Editing an antibody Fv against a tegument protein

The starting design is an antibody Fv that sits against its target, a tegument protein, using loops from both chains. Every structure and outcome described here comes from computational prediction, not measurement, and real binding may differ.

Target sequence: MTEIEKLDAMLTELHVNHDLHRRFPEMDKDFSDKDWGWQVTVNDKNFGGNWDAICGYGSYGFKQGLLEVMGNIRDDNGVEGWLTAEQVVEIARKAGQQT

Starting design: VH: EVQLQQSGTVLARPGTSVKMSCKASGYTFTSFDMHWVKQRPGQGLEWIGSIIPSTGMTNYKQKFKGKAKLTAVTSASTAYMEVNSLTNEDSAVYYCTRTKYPWSLAYWGQGTLVTVSA VL: DIQMTQTTSSLSASLGDRVTIGCRASQDVDNLVNWYQQKPDGAVRLLIYYASKLHSGVPSRFSGSGSGTHFSLTISNLEQEDIGTYFCHQSIGRRTTFGSGTKLEIK

Modelled complex:
Amino acid sequence: MTEIEKLDAMLTELHVNHDLHRRFPEMDKDFSDKDWGWQVTVNDKNFGGNWDAICGYGSYGFKQGLLEVMGNIRDDNGVEGWLTAEQVVEIARKAGQQT
Amino acid sequence: EVQLQQSGTVLARPGTSVKMSCKASGYTFTSFDMHWVKQRPGQGLEWIGSIIPSTGMTNYKQKFKGKAKLTAVTSASTAYMEVNSLTNEDSAVYYCTRTKYPWSLAYWGQGTLVTVSA
Amino acid sequence: DIQMTQTTSSLSASLGDRVTIGCRASQDVDNLVNWYQQKPDGAVRLLIYYASKLHSGVPSRFSGSGSGTHFSLTISNLEQEDIGTYFCHQSIGRRTTFGSGTKLEIK
Repeated sequence: MTEIEKLDAMLTELHVNHDLHRRFPEMDKDFSDKDWGWQVTVNDKNFGGNWDAICGYGSYGFKQGLLEVMGNIRDDNGVEGWLTAEQVVEIARKAGQQT
Repeated sequence: EVQLQQSGTVLARPGTSVKMSCKASGYTFTSFDMHWVKQRPGQGLEWIGSIIPSTGMTNYKQKFKGKAKLTAVTSASTAYMEVNSLTNEDSAVYYCTRTKYPWSLAYWGQGTLVTVSA
Repeated sequence: DIQMTQTTSSLSASLGDRVTIGCRASQDVDNLVNWYQQKPDGAVRLLIYYASKLHSGVPSRFSGSGSGTHFSLTISNLEQEDIGTYFCHQSIGRRTTFGSGTKLEIK
């Protein structure tokens, strides 16, 4: 089970409003030689607000199967990579507690 | 045909704000991130940040956080950038640009010239 | 942030020449490097993506090579329309960085 699949499963179990989909679905037809991977988008004020996690070619940690997050769970409004699904959930949980 | 049409030249006084626009056509506006790039006279290209139009989520270069604000109005297929507290260092051409491949900026607006003078 | 270094700020060459413009990344960026041309009037266009892939509509006399930290753009059979400034660019981790640019002039 990949880290993005683990994250999807964990958010589902926690009843967090989220979606799992392919990154750049229109691009897959043009560049099948690259794994653009998956994105989880979250919009849940009780769980870090508006943020995402990605794992695909060019994301931080992709070569290690690890996740990159962006959005409201970052108080610096930046990007953080090389995260496991558990680490992402912990970051989002802490962000929800502070809001 | 993908087109990015930017708003016109701005002459502004120090301490004020400017809001510029980038109207997109020829593609599904919400399917691609929009990026903004600054170029001061005689200088190179400097990335400001990006916005995901479908969610409004933004990603800024640190020096522009709090200085630039990126927004998008999906019903109008238009991205906006507001630059506040203008100084002479904000005098530049500002480009909007869209990726074609997730990492490459294939489509560029014509640029908006902002001149800040007392 | 990852720095992209173009040590040559300007280059002068003759029509028909082969020119090579270099770019170095401060850390490994795989092949996520792009090259852009800015014309004297300010218009910017994408030339090369994935370090070596030619963007649609760009003449085949443009080519790119490299991976990891060292990259180059080559223009063979230089033409008058190739006057402009050339920028390398990386986009790993959703945080993109341009090189400082190399201005190309025709003797």

Residues are numbered sequentially along each chain, not by an antibody convention. Heavy-chain Tyr101, Pro102 and Trp103, in CDR-H3, lie on a hydrophobic patch formed by target Phe24, Met27, Phe31 and Trp36. In CDR-H2, heavy-chain Met57 rests on the target strand from Asn50 to Asp52. Light-chain Leu32, Ile92 and Gly93 meet the target loop from Tyr57 to Tyr60, while light-chain Arg94 forms salt bridges with target Asp52 and Glu68.

Each variant is made from, and compared with, the best design so far, called the parent.

1. The heavy-chain Ser31Tyr variant is predicted to bind about as well as the parent. Neither side chain makes a lasting target contact from this CDR-H1 position, so the added ring probably has little to contribute. The starting design remains the parent.

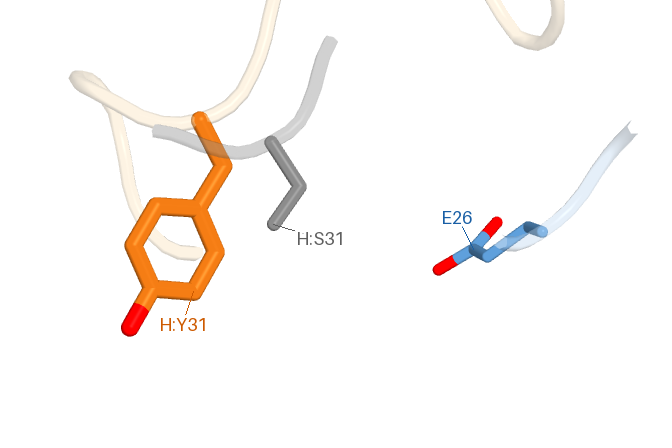
Heavy-chain Ser31Tyr near target Glu26, with the old side chain gray, the new one orange and target residues blue. In every panel, a dashed line is a polar contact in that particular model; the text follows the consensus of the predictions, so the two can differ.

2. For light-chain Asp30Tyr + Arg94His, the predicted consequence is a large loss of binding. In the parent, light-chain Asp30 pairs with target Lys63, and light-chain Arg94 bridges two target acids while lying against target Ile54 and Met70. The variant cannot be placed reliably. Histidine, shorter and mostly neutral, is plausibly a poor substitute for arginine, but the two edits are not separated here.

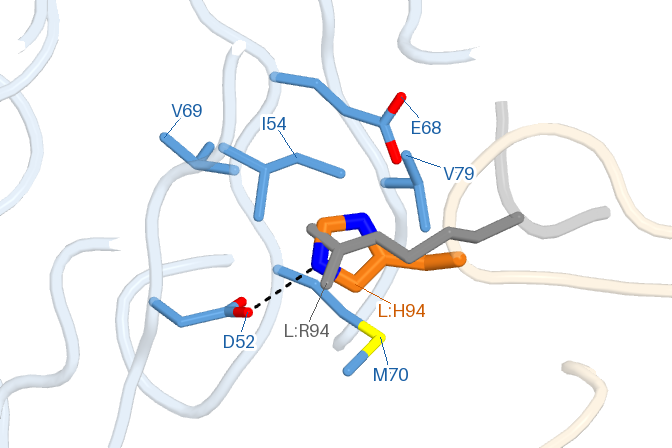
Light-chain Arg94His with target Asp52, Ile54, Glu68 and Met70.

3. What light-chain Gly93Asp does to predicted binding is reduce it. Glycine in this CDR-L3 position makes a backbone-to-backbone hydrogen bond with target Gly58, whereas aspartate bonds to target Tyr60 instead. The trade suggests that close backbone pairing is worth more than the replacement bond.

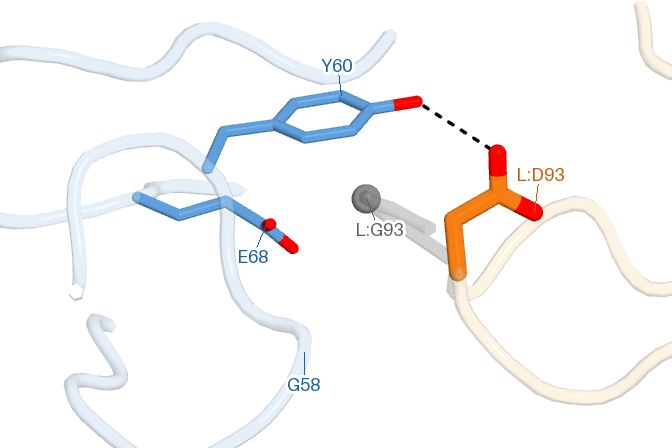
Light-chain Gly93Asp with target Gly58, Tyr60 and Glu68.

4. Heavy-chain Tyr101Phe + light-chain Asp30Tyr: a better predicted binder, and the new parent. Heavy-chain Tyr101 leans only on target Phe31, but phenylalanine also reaches target Phe24, Met27 and Trp36, perhaps because a ring without a hydroxyl is easier to bury. Light-chain Tyr30 exchanges a salt bridge for packing against target Tyr57, Gly58 and Lys63. Neither edit can claim the gain alone, though the result points toward light-chain Arg94His as the trouble in variant 2.

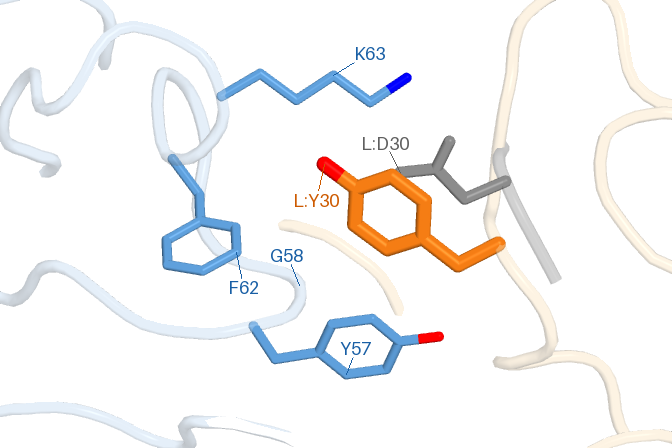
Light-chain Asp30Tyr with target Tyr57, Gly58, Phe62 and Lys63.

5. Consider heavy-chain Phe101Trp + light-chain Gly93Trp. Relative to the parent, predicted affinity is sharply lowered. Heavy-chain Trp101 keeps target Phe24 and Met27 but loses target Phe31 and Trp36. Light-chain Trp93 finds target Arg23, Phe24 and Ile54, yet gives up the backbone bond to target Gly58, as aspartate does. The new hydrophobic contacts apparently fail to repay what is lost.

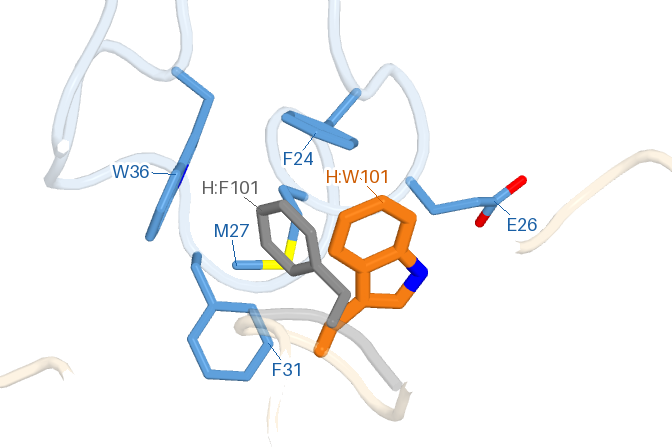
Heavy-chain Phe101Trp with target Phe24, Met27, Phe31 and Trp36.

6. The heavy-chain Ile52Tyr + Thr58Gln variant is modelled as a weaker binder. Heavy-chain Ile52 rests on target Met70, whereas tyrosine finds no stable partner. Heavy-chain position 58 only grazes target Met70 and Asn77 with either side chain, so the lost isoleucine packing is the likelier cause.

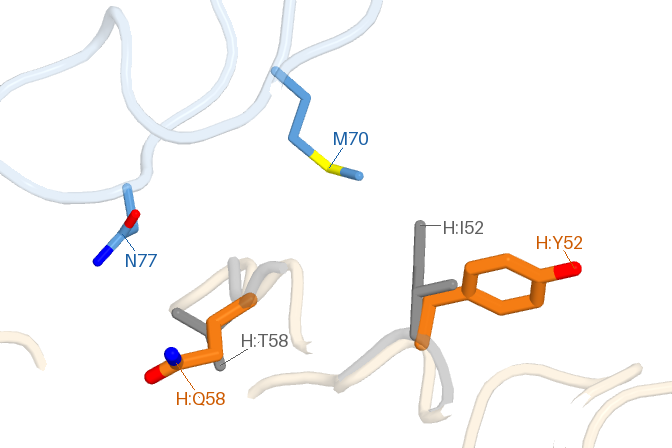
Heavy-chain Ile52Tyr + Thr58Gln with target Met70 and Asn77.

7. Light-chain Leu32Tyr brings a large computed loss of binding. The CDR-L1 leucine fits against target Trp36 and Tyr57, and a longer, rigid ring may not fit the same space. With no dependable placement for the variant, crowding remains a guess.

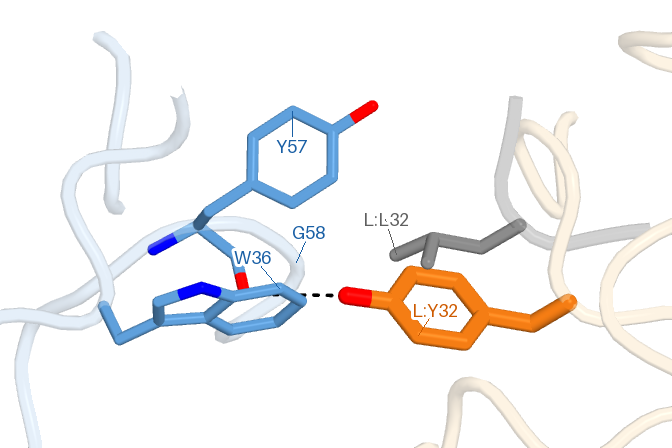
Light-chain Leu32Tyr with target Trp36, Tyr57 and Gly58.

8. The expected effect of light-chain Ile92Asp is to reduce binding greatly. Isoleucine covers target Gly58, and the variant has no trustworthy bound arrangement to compare. A likely difficulty is the cost of stripping water from a carboxylate where a nonpolar group normally sits.

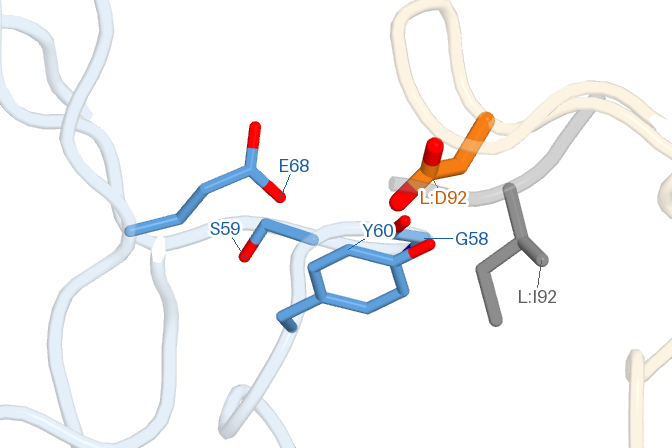
Light-chain Ile92Asp, overlaid on the parent's pose, with target Gly58, Ser59, Tyr60 and Glu68.

9. Heavy-chain Pro102Met + light-chain Arg94Glu: a far worse predicted binder. The parent's proline touches target Phe31 and Trp36, and its arginine pairs with target Asp52 and Glu68. How the variant sits is uncertain. Reversing the charge beside two acids should cause repulsion, although losing proline may also loosen CDR-H3.

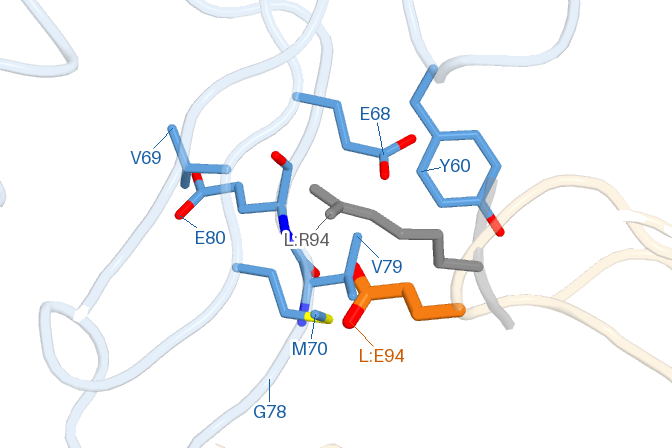
Light-chain Arg94Glu, overlaid on the parent's pose, with target Tyr60, Glu68, Met70 and Glu80.

10. Consider heavy-chain Ile52Trp + Phe101Trp. Modelled affinity falls far below the parent's. This time heavy-chain Trp101 retains all of phenylalanine's partners, so its contacts do not explain the drop. Heavy-chain Trp52 loses target Met70, as tyrosine does there, suggesting that large rings suit that position poorly. Light-chain Leu32 also slips off target Tyr57.

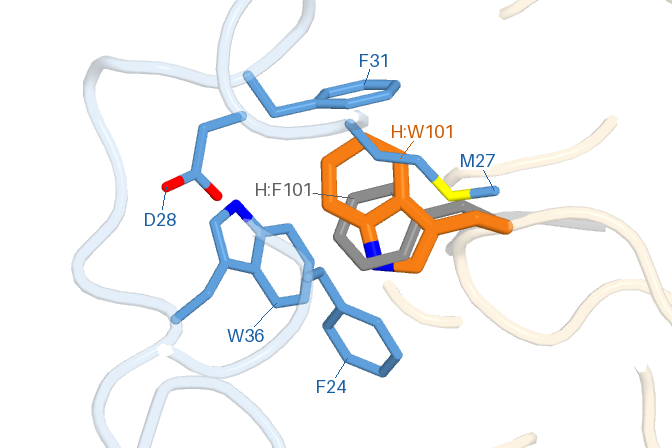
Heavy-chain Phe101Trp with target Phe24, Met27, Asp28, Phe31 and Trp36.

11. The heavy-chain Met57Ile + light-chain Ile92Phe variant is predicted to be an improved binder and becomes the parent. Heavy-chain Ile57 stays on target Asn50, Trp51 and Asp52, with less reach than methionine. Light-chain Phe92 extends the contact at target Gly58 across target Ser59, Tyr60 and Phe62, and light-chain Tyr30 now also meets target Phe62. Broader aromatic packing is an appealing explanation, but the branched, less flexible isoleucine may help too.

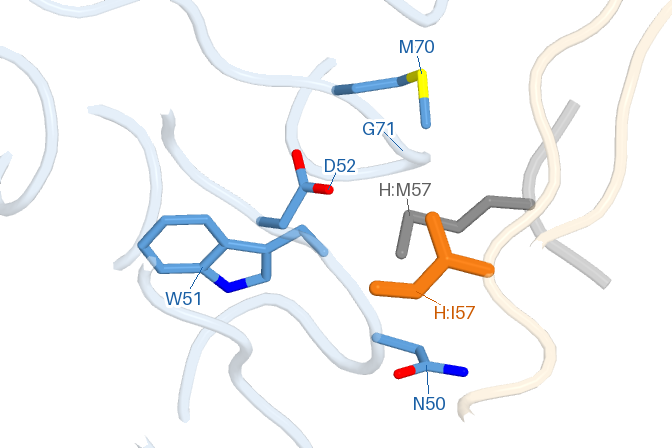
Heavy-chain Met57Ile with target Asn50, Trp51, Asp52, Met70 and Gly71.

12. For heavy-chain Ile57Trp + Phe101Leu, the computed consequence is a steep loss of binding. Tryptophan touches the same strand residues as isoleucine. Leucine, however, leaves the hydrophobic patch and meets only target Glu26, while heavy-chain Ile52 loses target Met70. Vacating the patch probably matters, though the extra bulk in CDR-H2 may share the blame.

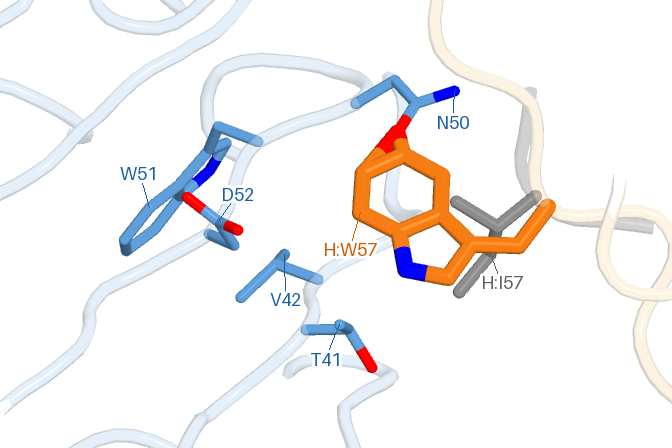
Heavy-chain Ile57Trp, with the parent overlaid on the variant's pose, beside target Thr41, Asn50, Trp51 and Asp52.

13. What heavy-chain Pro102Tyr does to modelled binding is weaken it severely. Proline lies against target Phe31 and Trp36, whereas tyrosine turns to target Arg23, Phe24 and Gly58, hydrogen bonding with the arginine and the glycine backbone. Both neighbours, heavy-chain Phe101 and Trp103, lose target Phe24. Proline restricts its backbone and may hold the loop in a shape that matters more than added bonds.

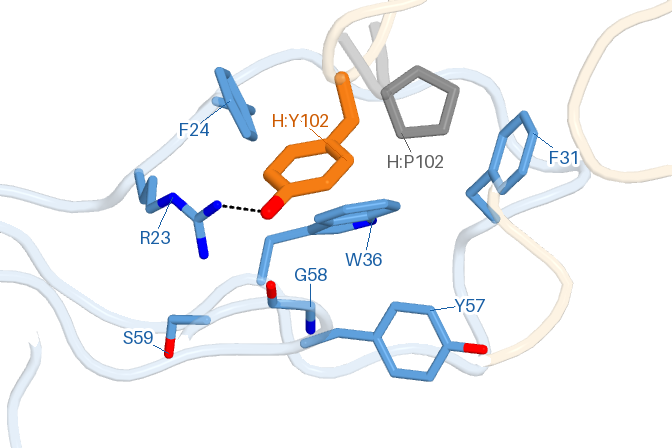
Heavy-chain Pro102Tyr with target Arg23, Phe24, Phe31, Trp36 and Gly58.

14. Heavy-chain Trp103Glu: a better binder by prediction, carried forward as the parent. Tryptophan simply lies against target Arg23 and Phe24. Glutamate keeps the phenylalanine contact and forms a salt bridge with the arginine. This edit stands alone, so the gain is its own, most likely because it supplies a complementary charge at the edge of the hydrophobic patch.

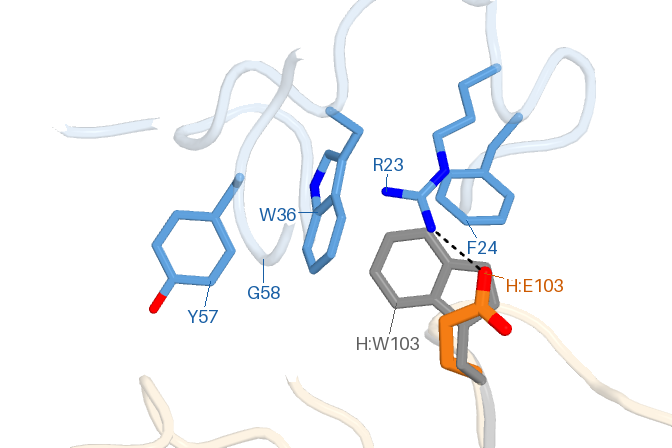
Heavy-chain Trp103Glu with target Arg23, Phe24, Trp36 and Tyr57.

15. Consider light-chain Phe92Glu. Expected affinity is greatly lowered. Glutamate still touches target Gly58 and Tyr60 but loses target Ser59 and Phe62. Light-chain Tyr30 also loses target Phe62, along with its backbone hydrogen bond to target Tyr57. Together with variant 8, this suggests that the surface here prefers nonpolar cover to an acid.

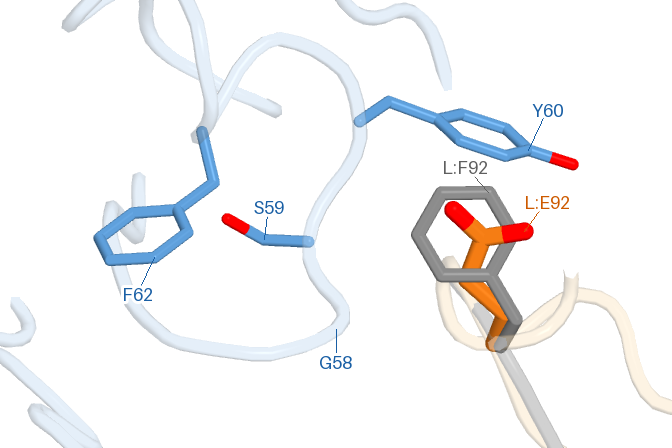
Light-chain Phe92Glu with target Gly58, Ser59, Tyr60 and Phe62.

16. The heavy-chain Ile57Met + Phe101Tyr variant is computed to bind less well than the parent. Both edits restore starting residues. Methionine keeps isoleucine's partners and adds target Gly71, while tyrosine holds target Asp28 and Phe31 but loses target Phe24, Met27 and Trp36. This mirrors variant 4 and fits the idea that the hydroxyl hinders burial, again without isolating it.

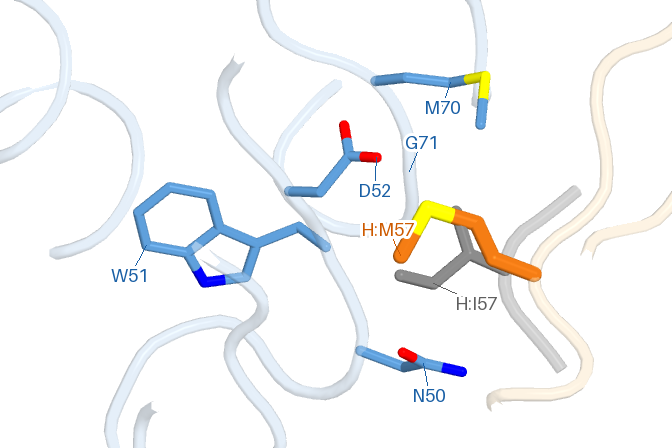
Heavy-chain Ile57Met with target Asn50, Trp51, Asp52, Met70 and Gly71.

17. Heavy-chain Phe101Leu + light-chain Tyr49Met brings a predicted loss of binding. Methionine preserves the framework tyrosine's contact with target Phe31, but leucine keeps only target Phe24 from phenylalanine's broad footprint. New salt bridges from heavy-chain Lys100 to target Asp28 and Asp30 appear insufficient to compensate. As in variant 12, leucine seems unable to span the patch.

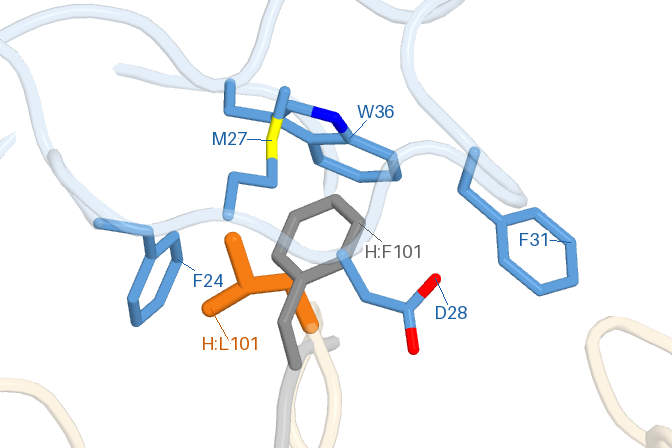
Heavy-chain Phe101Leu with target Phe24, Met27, Asp28, Phe31 and Trp36.

The best design overall is variant 14, which is predicted to bind far better than the start and has a confidently modelled interface. It carries heavy-chain Met57Ile + Tyr101Phe + Trp103Glu and light-chain Asp30Tyr + Ile92Phe.

Final design: VH: EVQLQQSGTVLARPGTSVKMSCKASGYTFTSFDMHWVKQRPGQGLEWIGSIIPSTGITNYKQKFKGKAKLTAVTSASTAYMEVNSLTNEDSAVYYCTRTKFPESLAYWGQGTLVTVSA VL: DIQMTQTTSSLSASLGDRVTIGCRASQDVYNLVNWYQQKPDGAVRLLIYYASKLHSGVPSRFSGSGSGTHFSLTISNLEQEDIGTYFCHQSFGRRTTFGSGTKLEIK

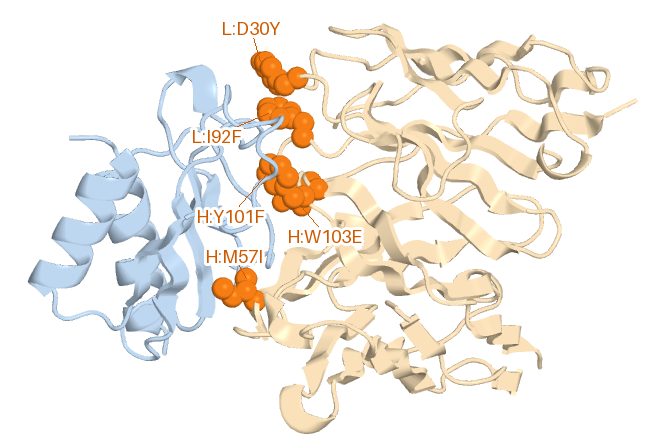
The final complex, with the target pale blue, the binder pale orange and side chains that differ from the start as orange spheres.

On the heavy chain, the predictions favor phenylalanine at position 101 to cover target Phe24, Met27, Phe31 and Trp36, with proline beside it at 102 and glutamate at 103 to pair with target Arg23. Compact hydrophobic side chains suit CDR-H2, where heavy-chain Ile52 and Ile57 cover target Met70 and the strand around target Trp51.

On the light chain, they favor tyrosine at 30 and phenylalanine at 92 against the target stretch from Tyr57 to Lys63. They also favor keeping light-chain Leu32 against target Trp36, light-chain Gly93 for backbone pairing with target Gly58, and light-chain Arg94 for target Asp52 and Glu68. Of the retained edits, only heavy-chain Trp103Glu is tested alone, so the others are supported as pairs.

The predictions argue against acids at light-chain 92, replacing light-chain Gly93, and tyrosine at light-chain 32 or heavy-chain 102. Paired edits also caution against removing the positive charge at light-chain 94, large rings at heavy-chain 52 or 57, and tyrosine, tryptophan or leucine at heavy-chain 101. In these models the target rewards rings that fit its hydrophobic surfaces and charges that complement its own, while extra bulk alone earns nothing.